# Substitutions in a minibinder against NusB

Target, the transcription antitermination protein NusB from Carnobacteriaceae: MSLSPLLNRHQIREKALQAIFQIRSNPELERDEAIKMALLSDLEDTDEQAALPNEPYLRNLVDGVLDNESAINEAFKPYLKKFKLERLAKADVIILQMATYEMVFANNEEVPQAVALNEAIELAKKYCEDSSRKFINGVLSNLMKEAKNLND

Starting binder, a 63-residue minibinder: DEAEKYFNLIQALFKKAKNDKARKIYRKVLKFYAKYDKGDSKLAKIILKIHYQQLKRLFRKEV

Predicted complex (target, then binder):
Amino acid sequence: MSLSPLLNRHQIREKALQAIFQIRSNPELERDEAIKMALLSDLEDTDEQAALPNEPYLRNLVDGVLDNESAINEAFKPYLKKFKLERLAKADVIILQMATYEMVFANNEEVPQAVALNEAIELAKKYCEDSSRKFINGVLSNLMKEAKNLND
Amino acid sequence: DEAEKYFNLIQALFKKAKNDKARKIYRKVLKFYAKYDKGDSKLAKIILKIHYQQLKRLFRKEV
Repeated sequence: MSLSPLLNRHQIREKALQAIFQIRSNPELERDEAIKMALLSDLEDTDEQAALPNEPYLRNLVDGVLDNESAINEAFKPYLKKFKLERLAKADVIILQMATYEMVFANNEEVPQAVALNEAIELAKKYCEDSSRKFINGVLSNLMKEAKNLND
Repeated sequence: DEAEKYFNLIQALFKKAKNDKARKIYRKVLKFYAKYDKGDSKLAKIILKIHYQQLKRLFRKEV
């Protein structure tokens, strides 16, 4: 039985960001270990081997971004304008990737594109420099606008 | 900043418990701290906190 309370969707996105950041910072780190370490970050004196909640949405986010990274990057790259992807902070890139994955690549109708955008902004408020929030909003707004306008 | 706070705590704790598991954690911390982008400092703090907790648990289990 799980010893931790269930996480809401925003908290799960925070854990996905933390897990992907760890993997990008240490490529030898396995996904399951990165997810475990992210989940443990809020539990100060918990035994590392304690049972953790099974979060299928968390695993799907992490896998979805990592397994589709190239296609995800191609989807939002046109909206980076003059900025080069490799010069962006890792947190900015991961937030863009997670939001783009949910907007374009996830087959889950439970996440409206506007929700994915709002969630990306909330992550940027917490984890990024102030200038990143406006940049991320601009990139994702344009991506969302283009997809919508193609049907008109 | 808070990432440096946790790095300093890790260094102090590692000096006390230099076993192979602690050495592996410290090696990961050194690599991470040396190269993380300053724009990622809020997220870096959380990652260092995770490693600090791992190291503390090694002490707790020894007691």

The starting binder met the target through helix 2, helix 3 and the loop between them. Binder F32, L43 and I47 gathered around target F21, while binder D40 hydrogen-bonded to the backbone of target K90 and A91. Further along helix 3, binder I50 lay against target M37 and S41, and binder K56 formed a salt bridge with target D45.

Every structure and outcome here was computed by a predictive model, not measured. Each mutant was built from and compared with the current lead, initially the starting binder. Residues belong to the binder unless marked as the target's.

## D40F/I50V

Given D40F/I50V, the model expected greatly diminished binding. The mutant could not be placed reliably, so its contacts were unknown. Phenylalanine removed the loop carboxylate suited to the backbone of target K90 and A91, and valine shortened the helix 3 side chain facing target M37 and S41. Either could have been responsible.

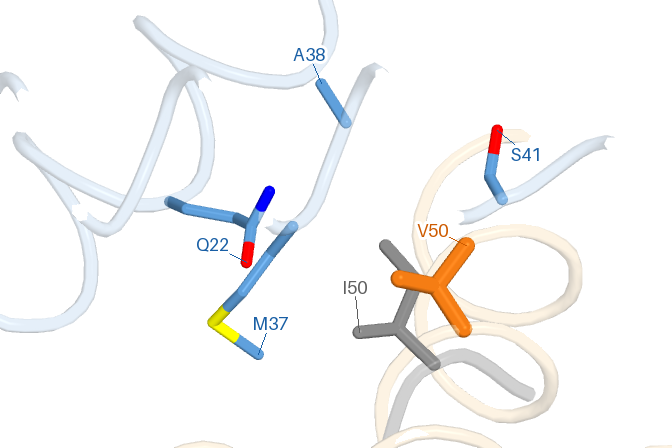
I50V near target Q22, M37, A38 and S41, with the old side chain in gray, the new one in orange and target residues in blue. In every panel, a dashed line is a polar contact in that particular model; the discussion ignores those that don't recur across predictions.

## K35D

The K35D mutant was predicted to be about as strong a binder as the current lead. K35, on helix 2, had only grazed target S25, and aspartate made no lasting contact. R57 lost a hydrogen bond to the backbone of target L43. Tolerance of a charge reversal suggested that position 35 contributed little, and the lead was unchanged.

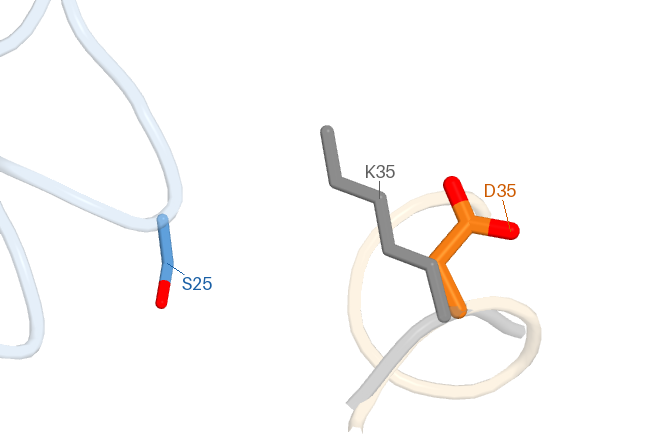
K35D beside target S25.

## K35D/Q54Y

K35D/Q54Y showed a gain in predicted affinity. D35 again had no stable partner. On helix 3, Q54 had just brushed target E33 and M37, whereas tyrosine packed against target M37 and L40. K42 also gained a salt bridge to target D130. Since K35D alone had been neutral, the gain pointed to Q54Y, probably because its ring covered two hydrophobic side chains. Both substitutions were carried forward.

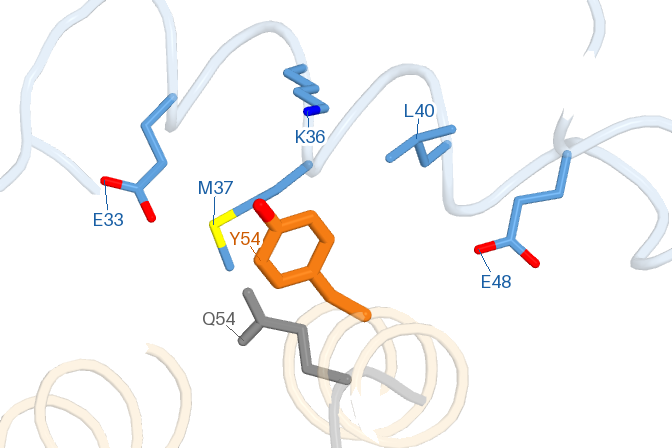
Q54Y with target E33, M37 and L40.

## K28E/D40E

In the model, K28E/D40E was a worse binder than the current lead. Position 28, on helix 2, rested against target N26 before and after. In the loop, glutamate kept its packing and backbone hydrogen bond with target K90, but lost the bond to target A91 and the packing on target F21 and A89. The extra methylene may have spoiled a close fit, although the charge reversal at 28 could also have counted.

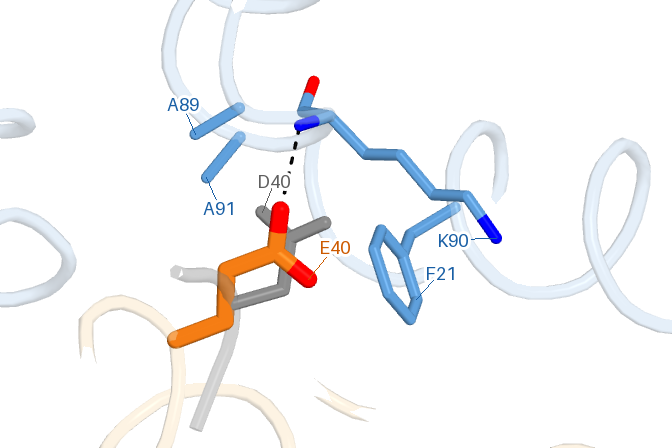
D40E with target F21, A89, K90 and A91.

## L43Y/Y54F

Introducing L43Y/Y54F gave much looser predicted binding. No dependable pose emerged. L43, on helix 3, had sat among target L17, F21, A91 and Y127, a largely hydrophobic pocket that tyrosine might overfill. Y54F removed only a hydroxyl from the ring lying on target M37 and L40. Crowding at 43 seemed the likelier cause, but the two were not separated.

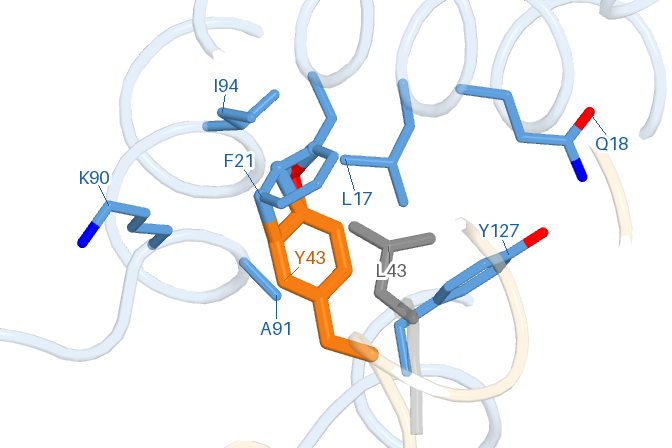
L43Y among target L17, F21, A91 and Y127.

## I50M/R60H

With I50M/R60H, binding was expected to weaken. Both positions lay on helix 3. Methionine kept the contacts of I50 with target Q18, M37, A38 and S41. R60 had formed salt bridges with target D45 and E48, whereas the shorter, mostly neutral histidine engaged nothing consistently. Lost charge pairing at this acidic loop was the more visible explanation.

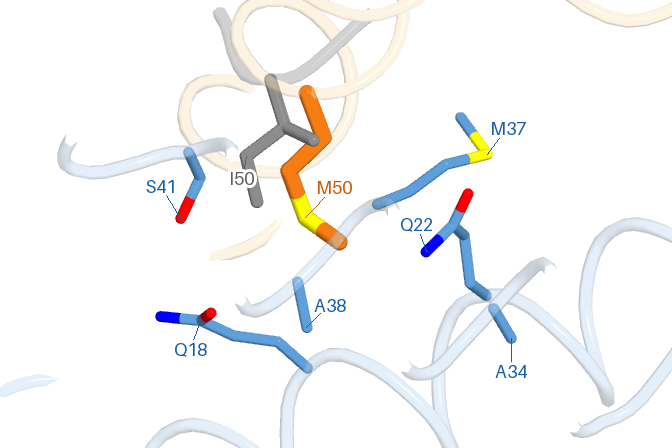
I50M with target Q18, M37, A38 and S41.

## F32L/D40Y

The F32L/D40Y mutant was modelled as a weaker binder than the current lead. Its placement was too uncertain to assign contacts. Leucine removed the helix 2 ring that had met target F21 and S25 in the starting complex. Tyrosine put a bulky ring in the loop where aspartate had bonded to the backbone of target K90 and A91, plausibly a poor fit.

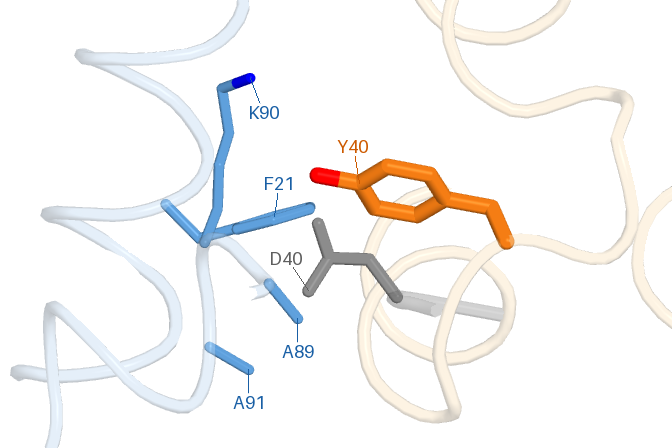
D40Y near target F21, A89, K90 and A91, with the mutant laid onto the earlier design's pose.

## K42M/A44W

K42M/A44W brought a loss in computed affinity. Early in helix 3, K42 had packed on target Y127 and C128, hydrogen-bonded to the latter's backbone and paired with target D130. Methionine kept only target Y127. Tryptophan packed on target F21, which A44 had scarcely reached, but F32 lost that same residue and Y54 lost target L40. The large indole may have displaced existing packing, though the lost lysine contacts were another candidate.

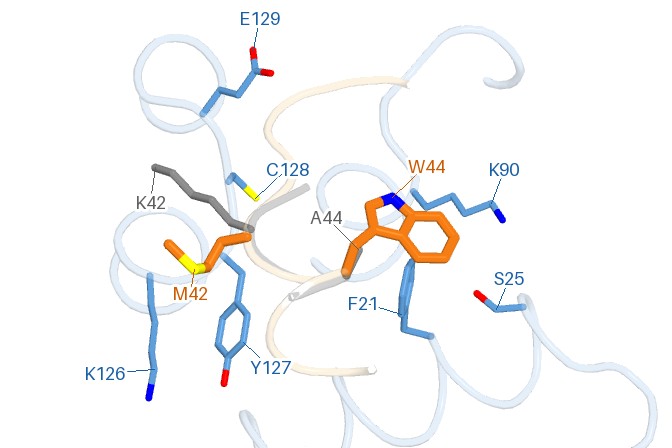
K42M and A44W with target F21, Y127 and C128.

## I25K

I25K was predicted to be a better binder than the current lead. I25, on helix 2, had had no consistent partner. Lysine packed on target E28 and formed a salt bridge with target E33, and neighboring Y26 gained a hydrogen bond to that same glutamate. K42 lost its bridge to target D130. A long, positive side chain apparently suited this acidic patch, and the mutant became the lead.

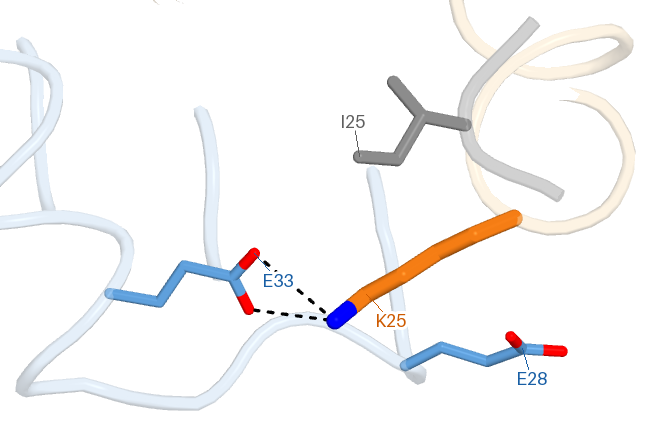
I25K with target E28 and E33, with the old binder laid onto the new pose.

## K28Y/F32M

Introducing K28Y/F32M on helix 2 tightened predicted binding. In the current lead, K28 had no stable contact and F32 packed only on target S25. Tyrosine now lay against target S25 and N26, while methionine reached target F21. The ring and the flexible hydrophobic chain may have covered this surface better together, but neither was tested alone. Both were kept.

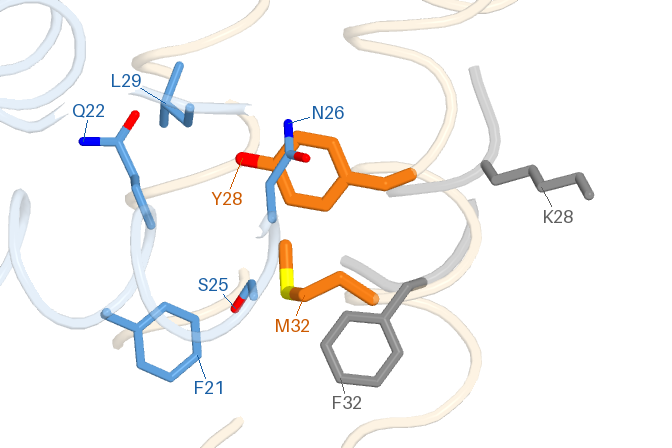
K28Y and F32M with target F21, S25 and N26.

## I50K/Q53K

Given I50K/Q53K on helix 3, the model expected diminished binding. Lysine at 50 kept target S41 and found a salt bridge with target D42, but gave up packing on target Q18, M37 and A38 and approached the like charge of target K15. Q53 had grazed target D45, while K53 held no contact. The pose shifted, and K25 and Y26 lost hydrogen bonds. The new ion pair apparently did not repay these costs.

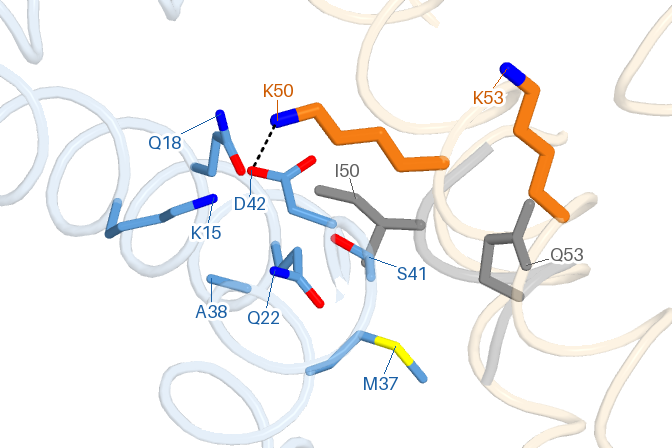
I50K and Q53K with target K15, M37, S41 and D42.

## M32K/Y54Q

The M32K/Y54Q mutant was, by prediction, much weaker than the current lead. Lysine on helix 2 lost methionine's packing on target F21 and only skimmed target S25. Glutamine on helix 3 kept target M37 but lost target L40, which R57 now touched. Both substitutions put polar groups at hydrophobic contacts, a likely cost that a new hydrogen bond from Y33 to target S25 did not offset.

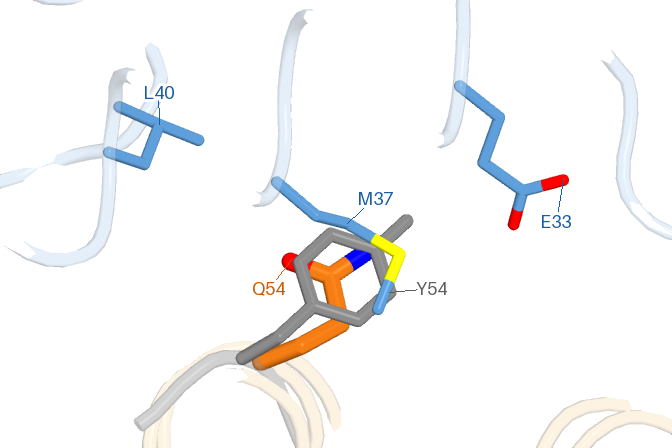
Y54Q with target E33, M37 and L40.

## D40M/K56N

D40M/K56N produced a large loss in modelled affinity. In the loop, methionine retained neither the packing of D40 on target A89 and K90 nor its hydrogen bonds to the backbone of target K90 and A91. On helix 3, neutral asparagine lost the salt bridge from K56 to target D45. Two separate polar anchors disappeared together, so their shares of the loss remained unknown.

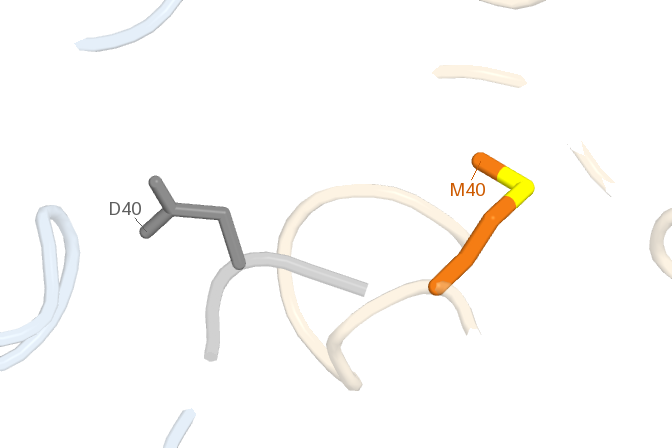
D40M, with the old binder laid onto the new pose and no target residue close enough to draw.

## K25P/K56G

In the model, K25P/K56G was a far worse binder than the current lead. Proline lost the salt bridge of K25 with target E33 and its backbone hydrogen bond with target N26. Glycine lost the bridge to target D45, and Y26 came away from target E33 and M37. Proline and glycine both tend to destabilize helices, so helices 2 and 3 may also have suffered.

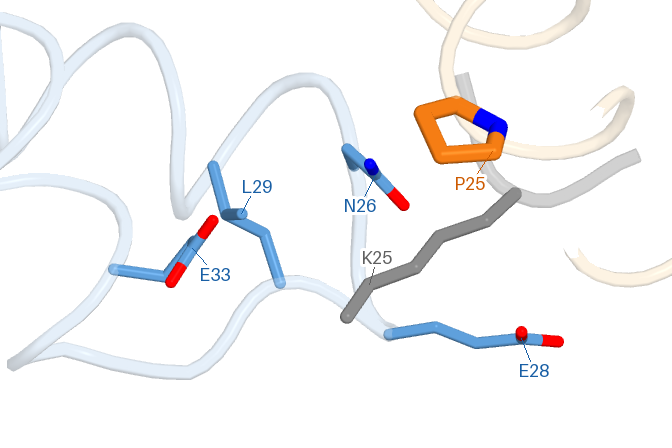
K25P with target N26, E28 and E33.

## K25E/Q53E

Introducing K25E/Q53E loosened predicted binding greatly. Glutamate at 25 lost the links to target N26 and E33, and position 53 traded a marginal contact with target D45 for one with target S41. Y26 lost target E33 and M37, and the bridge from K56 to target D45 broke, although new hydrogen bonds formed elsewhere. Both substitutions placed negative charge near acidic target patches, making repulsion a reasonable inference.

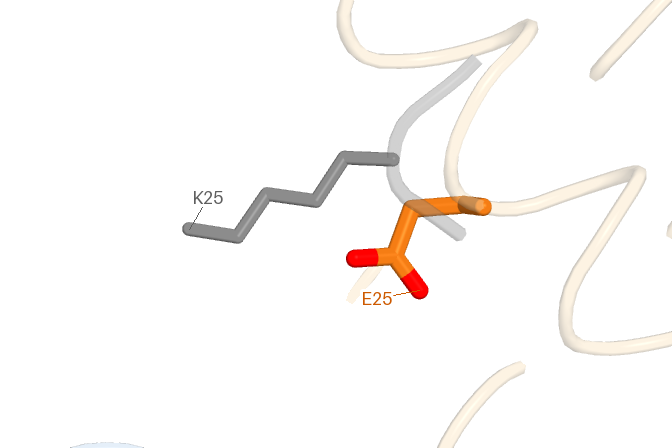
K25E, with the old binder laid onto the new pose and no target residue near enough to show.

## K25W/I50K

With K25W/I50K, binding was expected to be sharply reduced. Tryptophan packed on target E33 and M37 but lacked the polar links of K25, and Y26 lost both of those target residues. K50 again paired with target D42, approached target K15 and left target M37 and A38. K56 also lost its salt bridge. Each position seemed to have received chemistry ill-suited to its surroundings.

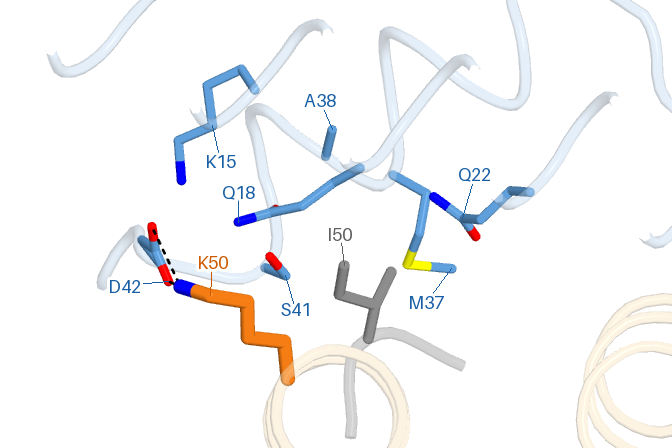
I50K with target K15, Q18, S41 and D42.

## K42M/I46Q

The K42M/I46Q mutant was predicted to be a stronger binder than the current lead. On helix 3, methionine kept target Y127 but lost the packing and backbone hydrogen bond with target C128. Glutamine kept the contact of I46 with target Q18 but lost target Y127, while L43 gained target Q18.

These contacts did not readily explain the gain, though an amide may suit target Q18. K42M had also appeared in the weaker K42M/A44W mutant, on an earlier lead, so its own effect remained unresolved. Both substitutions were carried forward.

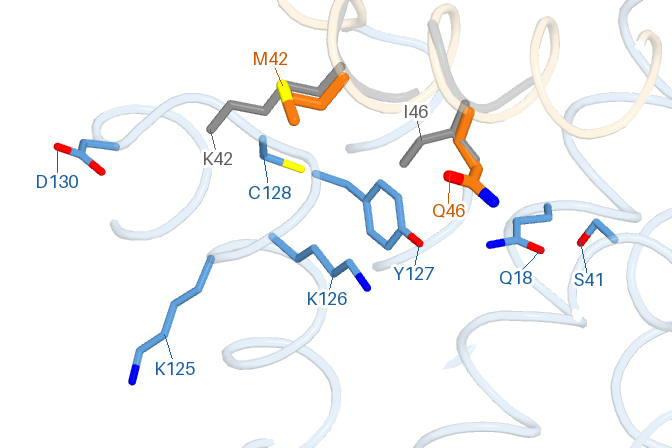
K42M and I46Q with target Q18, Y127 and C128.

## K25W

K25W showed a large loss in predicted affinity. Tryptophan only brushed target N26, L29, E33 and M37, replacing the salt bridge and backbone hydrogen bond of K25. Y26 lost target M37, and the distant D40 lost part of its hold on target A89 and K90. This single substitution supported a need for lysine's charge and reach, consistent with the poorer predictions for designs carrying isoleucine, proline or glutamate here.

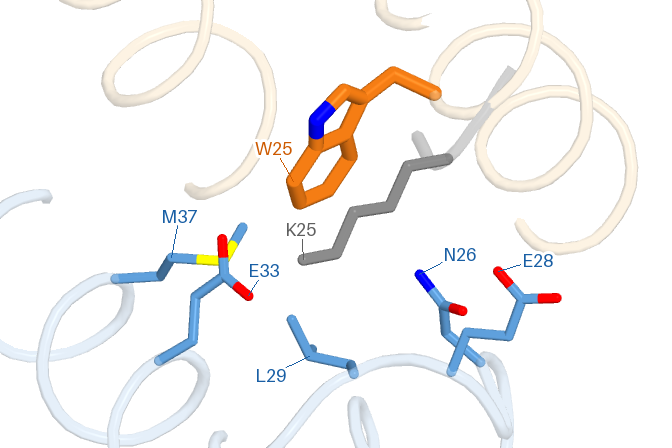
K25W with target N26, L29, E33 and M37.

## The resulting design

The best design overall carried I25K/K28Y/F32M/K35D/K42M/I46Q/Q54Y. It was predicted to bind far better than the starting binder, with a confidently modelled interface.

Its sequence: DEAEKYFNLIQALFKKAKNDKARKKYRYVLKMYADYDKGDSMLAKQILKIHYQYLKRLFRKEV

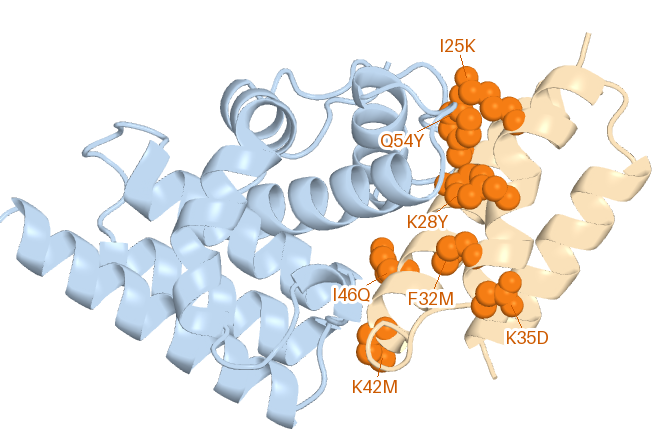
The final complex, with the target in pale blue, the binder in pale orange and side chains that differ from the start as orange spheres.

## What this target wants from a binder

The predictions favored a hydrophobic center, with M32, L43 and I47 around target F21, I50 against target M37 and A38, and tyrosine at 54 covering target M37 and L40. Y28 on target S25 and N26, M42 on target Y127 and Q46 on target Q18 belonged to favorable pairs, without individual credit.

Around that center, they favored lysine at 25 for target E33, the short aspartate at 40 for the backbone of target K90 and A91, and positive side chains at 56 and 60 for target D45 and E48. Position 35 tolerated either charge.

Mutants fared worse in the model when they replaced K25 or D40, put lysine at 32 or 50, added aromatic bulk at 43 or 44, placed acid at 53, or removed the charge at 56 or 60. The evidence was clearest for K25 and Y54, since the other preferences rested on paired substitutions or on contacts alone.